# Redesigning a minibinder against a Bacillales post-transcriptional regulator

The target was a post-transcriptional regulator from Bacillales.

Target sequence: MESKYNSKLKKQQERELLDEYHKLVTEQALEPLYQSFIEWKQGELPYFELTERIHLFHKKNQEIYKDFEYTGRQELVLLAKMKLGRLTKEEILEYSWLLERWGYEDNNS

Starting binder sequence: SSRILRRLEVFYDIVEEALRQAGPSEAAFLRMLLSEARSLIDRLRRGEASDERAARRLRRFASLFAQNPEYASIARYVLRQ

Modelled complex:
Amino acid sequence: MESKYNSKLKKQQERELLDEYHKLVTEQALEPLYQSFIEWKQGELPYFELTERIHLFHKKNQEIYKDFEYTGRQELVLLAKMKLGRLTKEEILEYSWLLERWGYEDNNS
Amino acid sequence: SSRILRRLEVFYDIVEEALRQAGPSEAAFLRMLLSEARSLIDRLRRGEASDERAARRLRRFASLFAQNPEYASIARYVLRQ
């Protein structure tokens, strides 16, 4: 009974974490497009190059969706924690091999 | 059982063997991979996952497994299926 409720709370917290991570990666992909709009408005980027930049963002956004859809839940949660700076010391030690391959640097500060 | 279910079961056995030979630095990663593959196998057996989704998830599992170069050729074999 108690472990069933704790499992449901954990899944909800993971969903919220993954939503936050999805927002982060999407906004990072939007930033180059925002800069392209600025360049176009300033007369430094032709309209047809801006439409190509929109197309490239759309393709990137499709890849972001696929990553969230087809990555395993546990892997995705761990990756989200790494990218959002929420790994515990236990998680860093336990998954050190994988985190190293993902480029994690422990900024032990 | 479907062809993707059999591939996933073969993949599971390969990762399980790798876990038996793994040092402590890889063990948690491999156990995570086994846990996720088991869950997908169980869902496929119950008809709760489509073959298309399972194939895409298997591709992701194998790609993650291939992060260890020792397993890259085996992972590519699985992906060619």

All structures and binding outcomes here are computed predictions, with no measured affinities behind them.

## Binder positions 28 and 60

We began with A28F, in the binder's helix 2, and it scored far below the starting design. Ala28 had rested against the target's Glu94 and Tyr95, but with phenylalanine the model could not place the binder reliably. A methyl group probably fitted where a ring had no room.

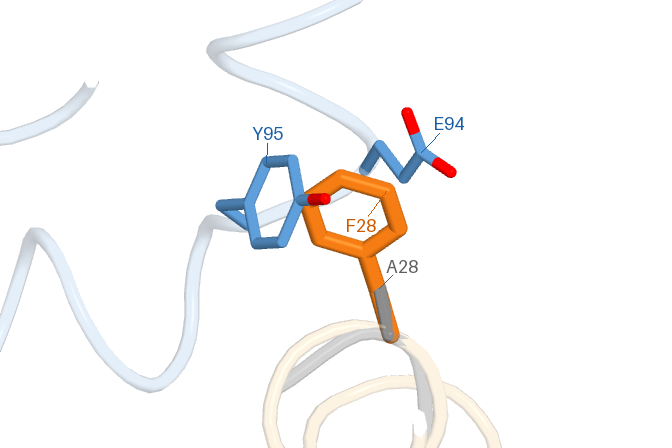
A28F laid onto the earlier design's pose, with the old side chain in gray, the new one in orange and the target's Glu94 and Tyr95 in blue. Throughout, dashed lines are the polar contacts of just the one model drawn; a bond that most other predictions lack is treated as absent in the text.

Step 2, R60L in helix 3, also scored far below the start. Arg60 had lain against the target's Tyr70 and Thr71 and formed a salt bridge with its Glu75. Leucine cannot make that bridge, which may be why no dependable binding mode emerged.

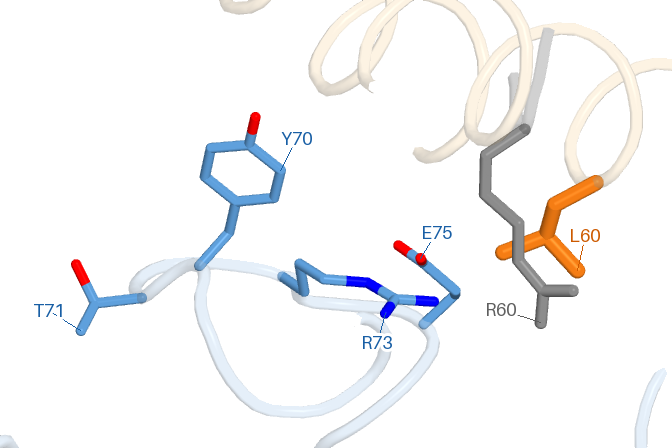
R60L with the target's Tyr70, Thr71, Arg73 and Glu75.

Step 3 paired S25G, in helix 2, with R60T, and scored below the start. Ser25 had only grazed the target's Trp97, whereas threonine gave up the reach and charge of Arg60. The binder's placement was uncertain, and we cannot divide the loss between the substitutions.

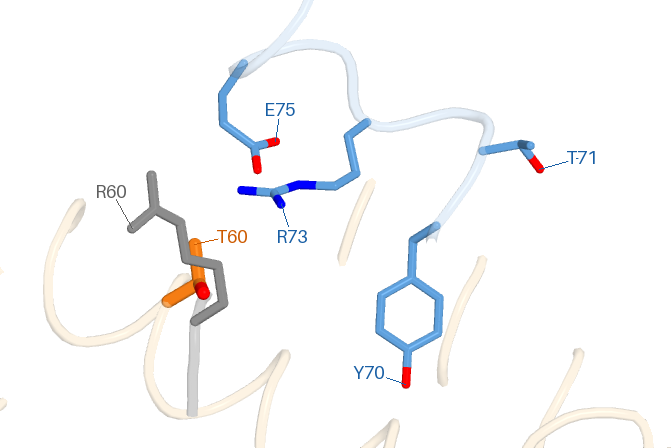
R60T with the target's Tyr70, Thr71, Arg73 and Glu75.

What about R60K? In step 4 it scored far below the start, again without a trustworthy complex. Lysine kept the positive charge, so the position apparently needed more, perhaps arginine's length and its flat guanidinium group, which can donate several hydrogen bonds.

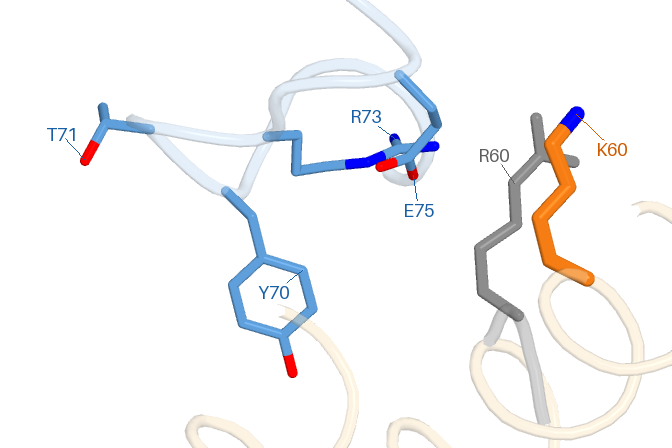
R60K with the target's Tyr70, Thr71, Arg73 and Glu75.

## Position 36 and the target's backbone

Step 5 combined E36N in helix 2 with R53N in helix 3, and the pair scored far below the start. Glu36 had hydrogen-bonded to the target's backbone at Arg73, Gln74 and Glu75, while Arg53 had formed a salt bridge with the target's Glu69. Both charges were now gone and the binding mode was unresolved, so either substitution could have been responsible.

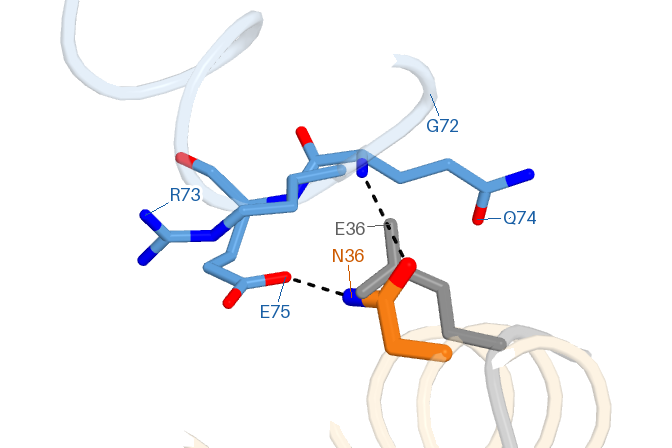
E36N with the target's Gly72, Arg73, Gln74 and Glu75.

In step 6 came E36D and N68S, the latter in the loop after helix 3. Together they scored above the start and became the best design so far. Asp36 kept the backbone hydrogen bonds to the target's Gln74 and Glu75, and the shorter acid no longer brought its charge close to the Glu75 side chain. Ser68 touched the target's Trp97, as asparagine had.

The whole binder also shifted. Its Arg43 reached the target's Tyr70, its Arg56 left that ring for salt bridges with Glu63 and Asp67, and its Gln67 lost hold of Trp97. Less repulsion and new salt bridges could explain the gain, but neither substitution can take the credit alone. Both were carried forward.

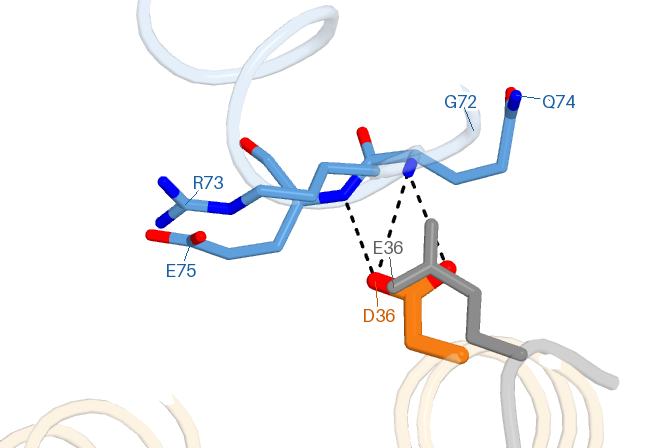
E36D with the target's Gly72, Arg73, Gln74 and Glu75.

On this new background, step 7 tried D36N with S68P and scored far below the best design so far. The model found no convincing complex. Asparagine removed the charge facing the target's backbone, while proline would constrain the binder's loop beside the target's Trp97. This step could not separate the two effects.

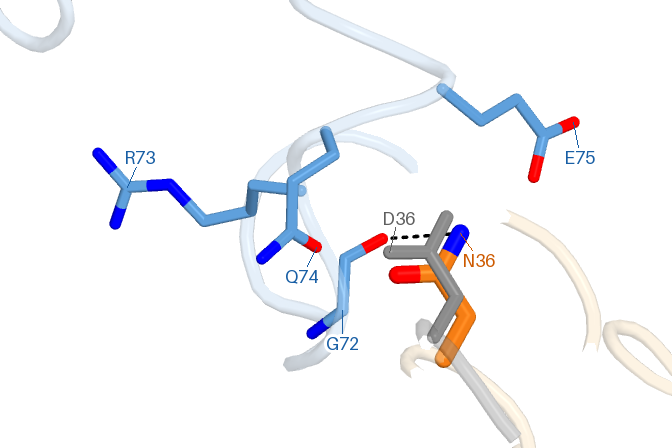
D36N with the target's Gly72, Arg73, Gln74 and Glu75.

## Along helices 2 and 3

R56H, in helix 3, scored about level with the best design so far in step 8, so arginine stayed. Histidine gave up the salt bridges to the target's Glu63 and Asp67, but hydrogen-bonded to Asp67 and lay against Lys66 and Tyr70. Elsewhere, the binder's Ser25 gained hydrogen bonds to the target's Ser96 and Trp97, while its Met32 and Asp36 lost some contacts. Gains and losses seem to have cancelled, suggesting that those salt bridges were replaceable.

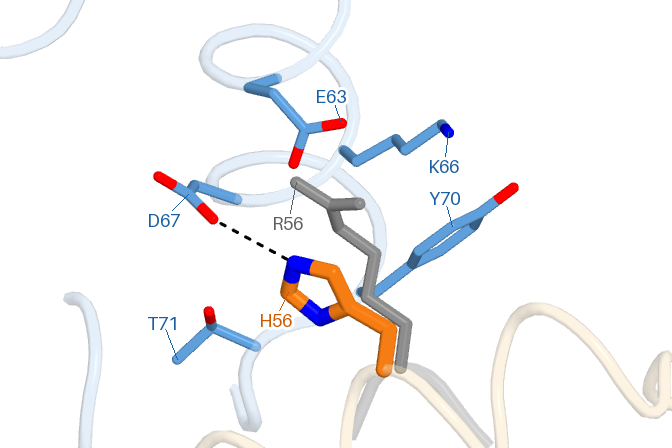
R56H with the target's Glu63, Lys66, Asp67, Tyr70 and Thr71.

Step 9 made M32Q in helix 2, which scored far below the best design so far. Met32 had nestled among the target's Gln74, Glu75, Leu78 and Tyr95. Glutamine is similar in length, yet gave no reliable placement. Its polar amide was probably a poor partner for the leucine and the aromatic ring.

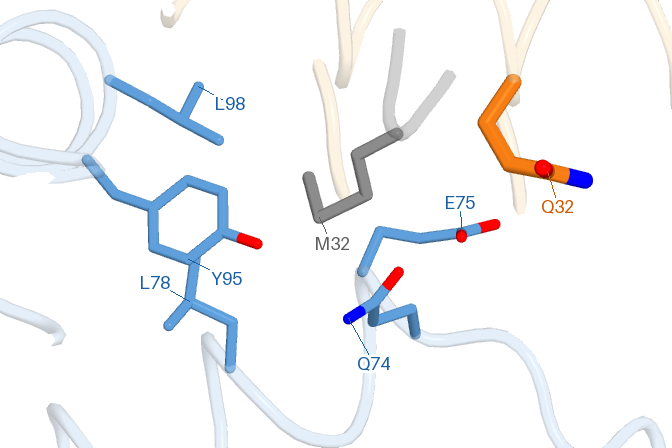
M32Q with the target's Gln74, Glu75, Leu78, Tyr95 and Leu98.

Next, D36Y together with R57D scored far below the best design so far, leaving the complex of step 10 ill-defined. Tyrosine put a bulky neutral ring where Asp36 had met the target's backbone. In helix 3, Arg57 had leaned on the target's Tyr70 and Arg73, close to the latter's positive charge. Aspartate might have complemented that charge, but its own effect cannot be read from this pair.

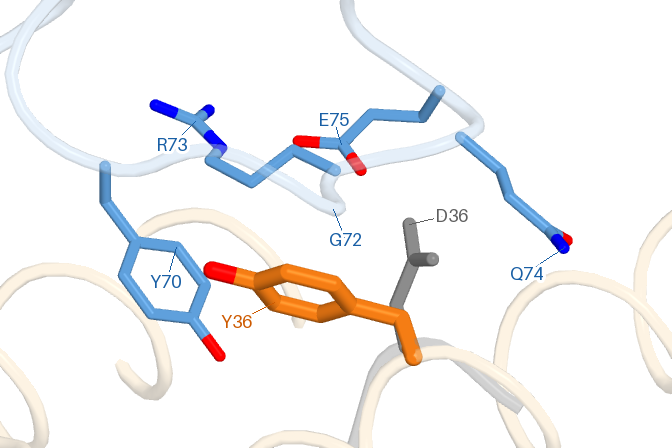
D36Y with the target's Tyr70, Gly72, Arg73, Gln74 and Glu75.

With R53Y, step 11 scored much the same as the best design so far and was not kept. Arg53 had touched the target's Lys66 and formed a salt bridge with its Glu69. Tyrosine settled against the target's Tyr70 instead, while the binder's Arg57 lost contact with that ring. The Glu69 bridge thus looked dispensable, at least with aromatic packing in its place.

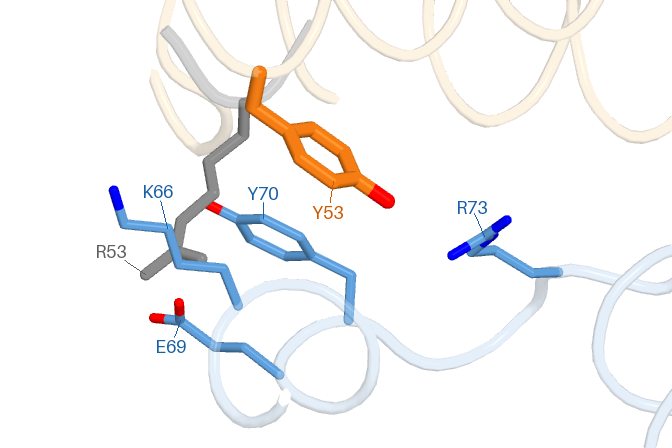
R53Y with the target's Lys66, Glu69, Tyr70 and Arg73.

## Facing the target's Glu75 and Tyr95

Step 12 was R60P, and it scored far below the best design so far. The salt bridge to the target's Glu75 vanished, with proline only brushing that residue and Arg73. The binder's Asp36 also lost its packing and its hydrogen bond to the Glu75 backbone. New hydrogen bonds from the binder's Ser25 to the target's Glu94 and Ser96 evidently did not compensate. Proline may have distorted helix 3 as well.

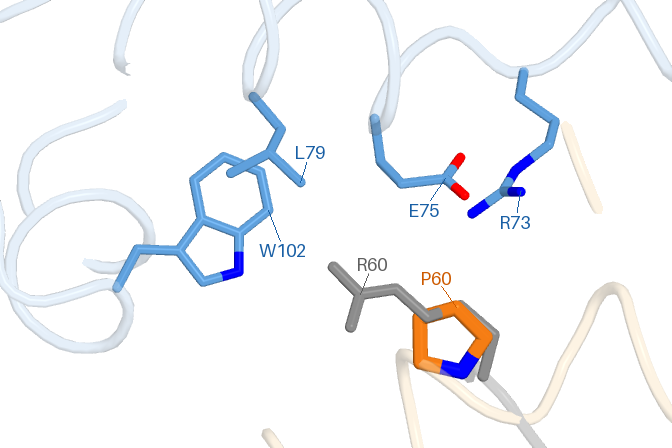
R60P with the target's Arg73, Glu75, Leu79 and Trp102.

M32S, in step 13, likewise scored far below the best design so far, with no credible binding mode. Serine is too short to fill the space methionine had occupied beside the target's Leu78 and Tyr95. Taken with the glutamine result, this suggested a need for nonpolar bulk.

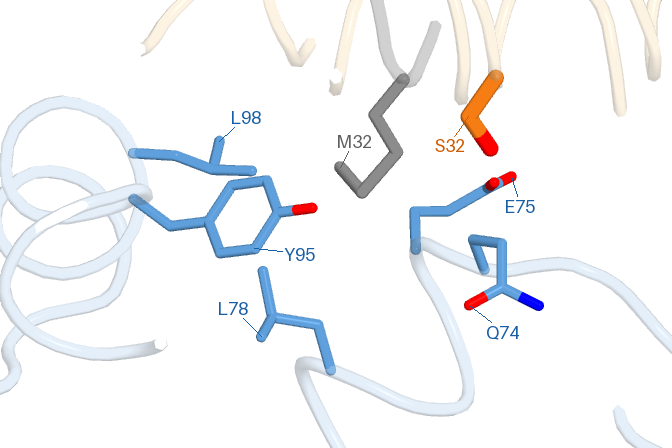
M32S with the target's Gln74, Glu75, Leu78, Tyr95 and Leu98.

Step 14 tried D36N by itself. It scored far below the best design so far and could not be placed with confidence, so this substitution alone could account for the loss in step 7. Asparagine has nearly aspartate's shape, which points to charge. The target's Gln74 and Glu75 sit at the start of a helix, where exposed backbone NH groups would be expected to favor a carboxylate over a neutral amide.

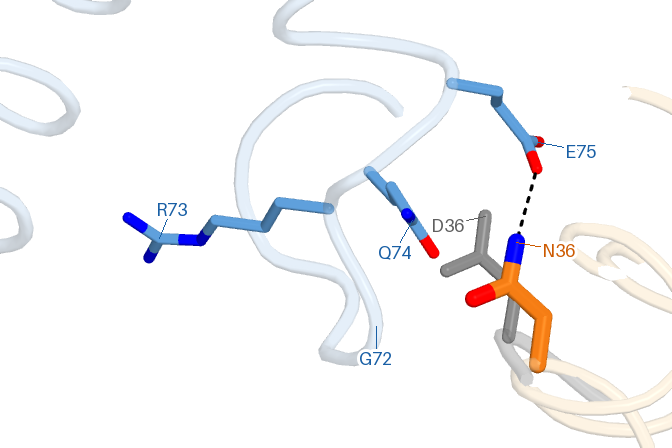
D36N with the target's Gly72, Arg73, Gln74 and Glu75.

For step 15 the substitution was A28K, which scored far below the best design so far. Lysine might in principle have paired with the target's Glu94, but the model settled on no clear arrangement. Two chemically different large residues had now fared badly in place of Ala28, so limited room against Glu94 and Tyr95 was the simplest reading.

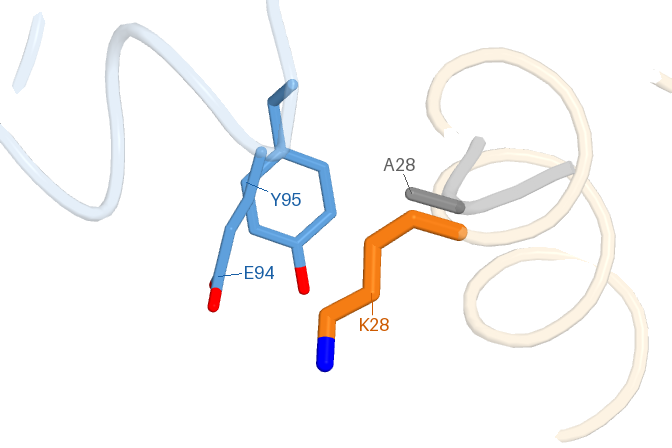
A28K with the target's Glu94 and Tyr95.

Step 16 revisited R60K, now alongside Asp36 and Ser68, and it scored below the best design so far. Lysine formed a salt bridge with the target's Asp67 instead of Glu75, and the binder's Arg43 and Arg57 both lost contact with the target's Tyr70. Arginine's particular pairing with Glu75 may have helped hold the binder in register.

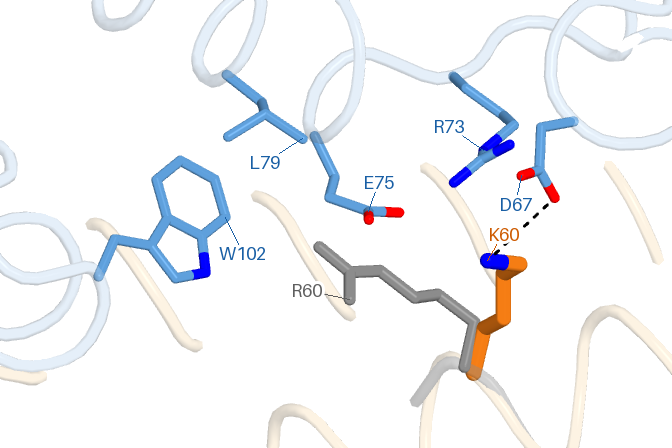
R60K with the target's Asp67, Arg73, Glu75, Leu79 and Trp102.

## The aromatic edges of the interface

Q67M, at the end of helix 3, scored above the best design so far in step 17 and was carried forward. The binder's Gln67 had made only glancing contact with the target's Arg101, whereas methionine lay against both Arg101 and Trp102. A flexible nonpolar chain probably suited the indole ring and the hydrocarbon stem of the arginine better than an amide did.

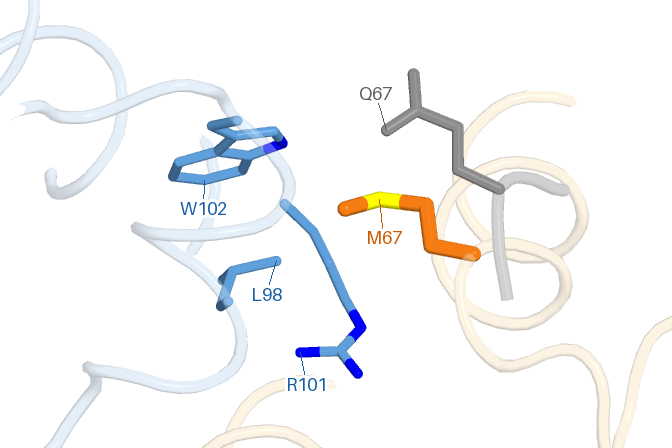
Q67M with the target's Leu98, Arg101 and Trp102.

Step 18 added R57L, which scored above the Met67 design and replaced it as the best design so far. Leucine kept the contacts with the target's Tyr70 and Arg73 without holding a positive charge next to Arg73. Relief of that repulsion is the likely explanation, and the gain came even though the binder's Glu26 lost a hydrogen bond to the target's Trp97.

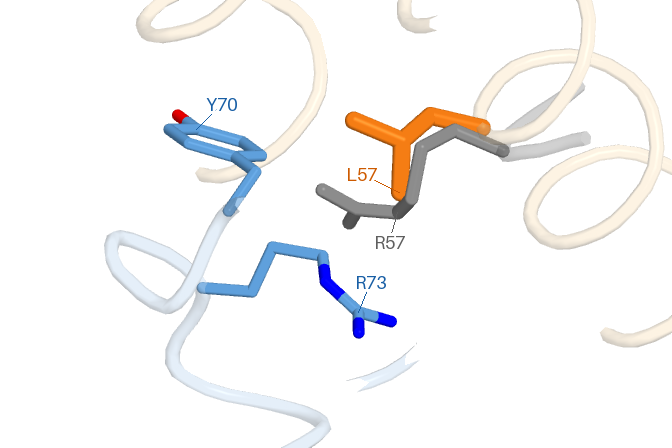
R57L with the target's Tyr70 and Arg73.

In step 19, S25E scored on a par with the best design so far, and serine was retained. Glutamate, like serine, merely skimmed the target's Trp97, so the added length and charge seemed to find nothing to engage.

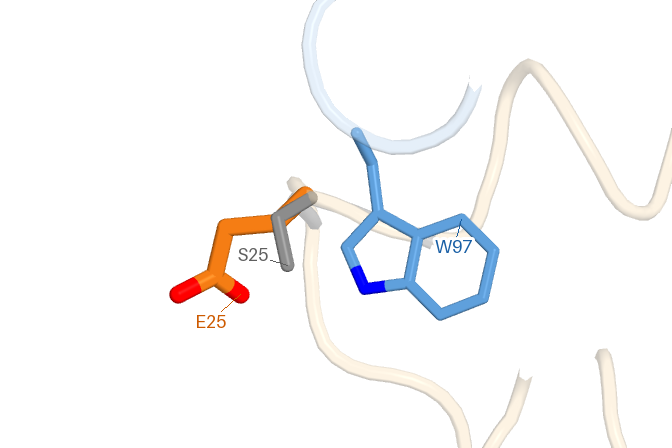
S25E with the target's Trp97.

## What this target wants from a binder

The best design overall came from step 18 and carried E36D, R57L, Q67M and N68S. It scored far above the start, with a confidently predicted interface.

Final binder sequence: SSRILRRLEVFYDIVEEALRQAGPSEAAFLRMLLSDARSLIDRLRRGEASDERAARLLRRFASLFAMSPEYASIARYVLRQ

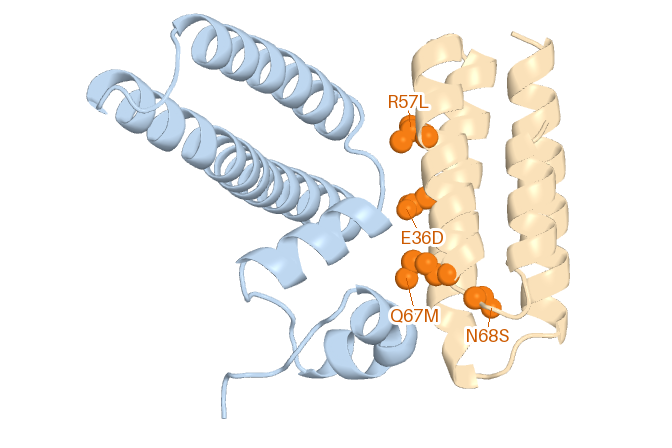
The whole final complex, with the target in pale blue, the binder in pale orange and the side chains that differ from the start as orange spheres.

The predictions favor a binder built on four positions. Position 36 wants an acid against the target's backbone at Gln74 and Glu75, with aspartate in the best design. Position 60 wants arginine, paired with the target's Glu75. Position 32 wants a long nonpolar side chain such as methionine against the target's Leu78 and Tyr95, and position 28 wants to stay small, like alanine, against its Glu94 and Tyr95.

Around these, predicted binding improved with nonpolar side chains: leucine at binder position 57, beside the target's Tyr70 and Arg73, and methionine at 67, beside its Arg101 and Trp102. Binder positions 25, 53 and 56 each tolerated an alternative without gaining from it.

The predictions argue against bulk at 28, a polar residue at 32, a neutral one at 36, a positive charge at 57 next to the target's Arg73, and replacing Arg60, even with lysine.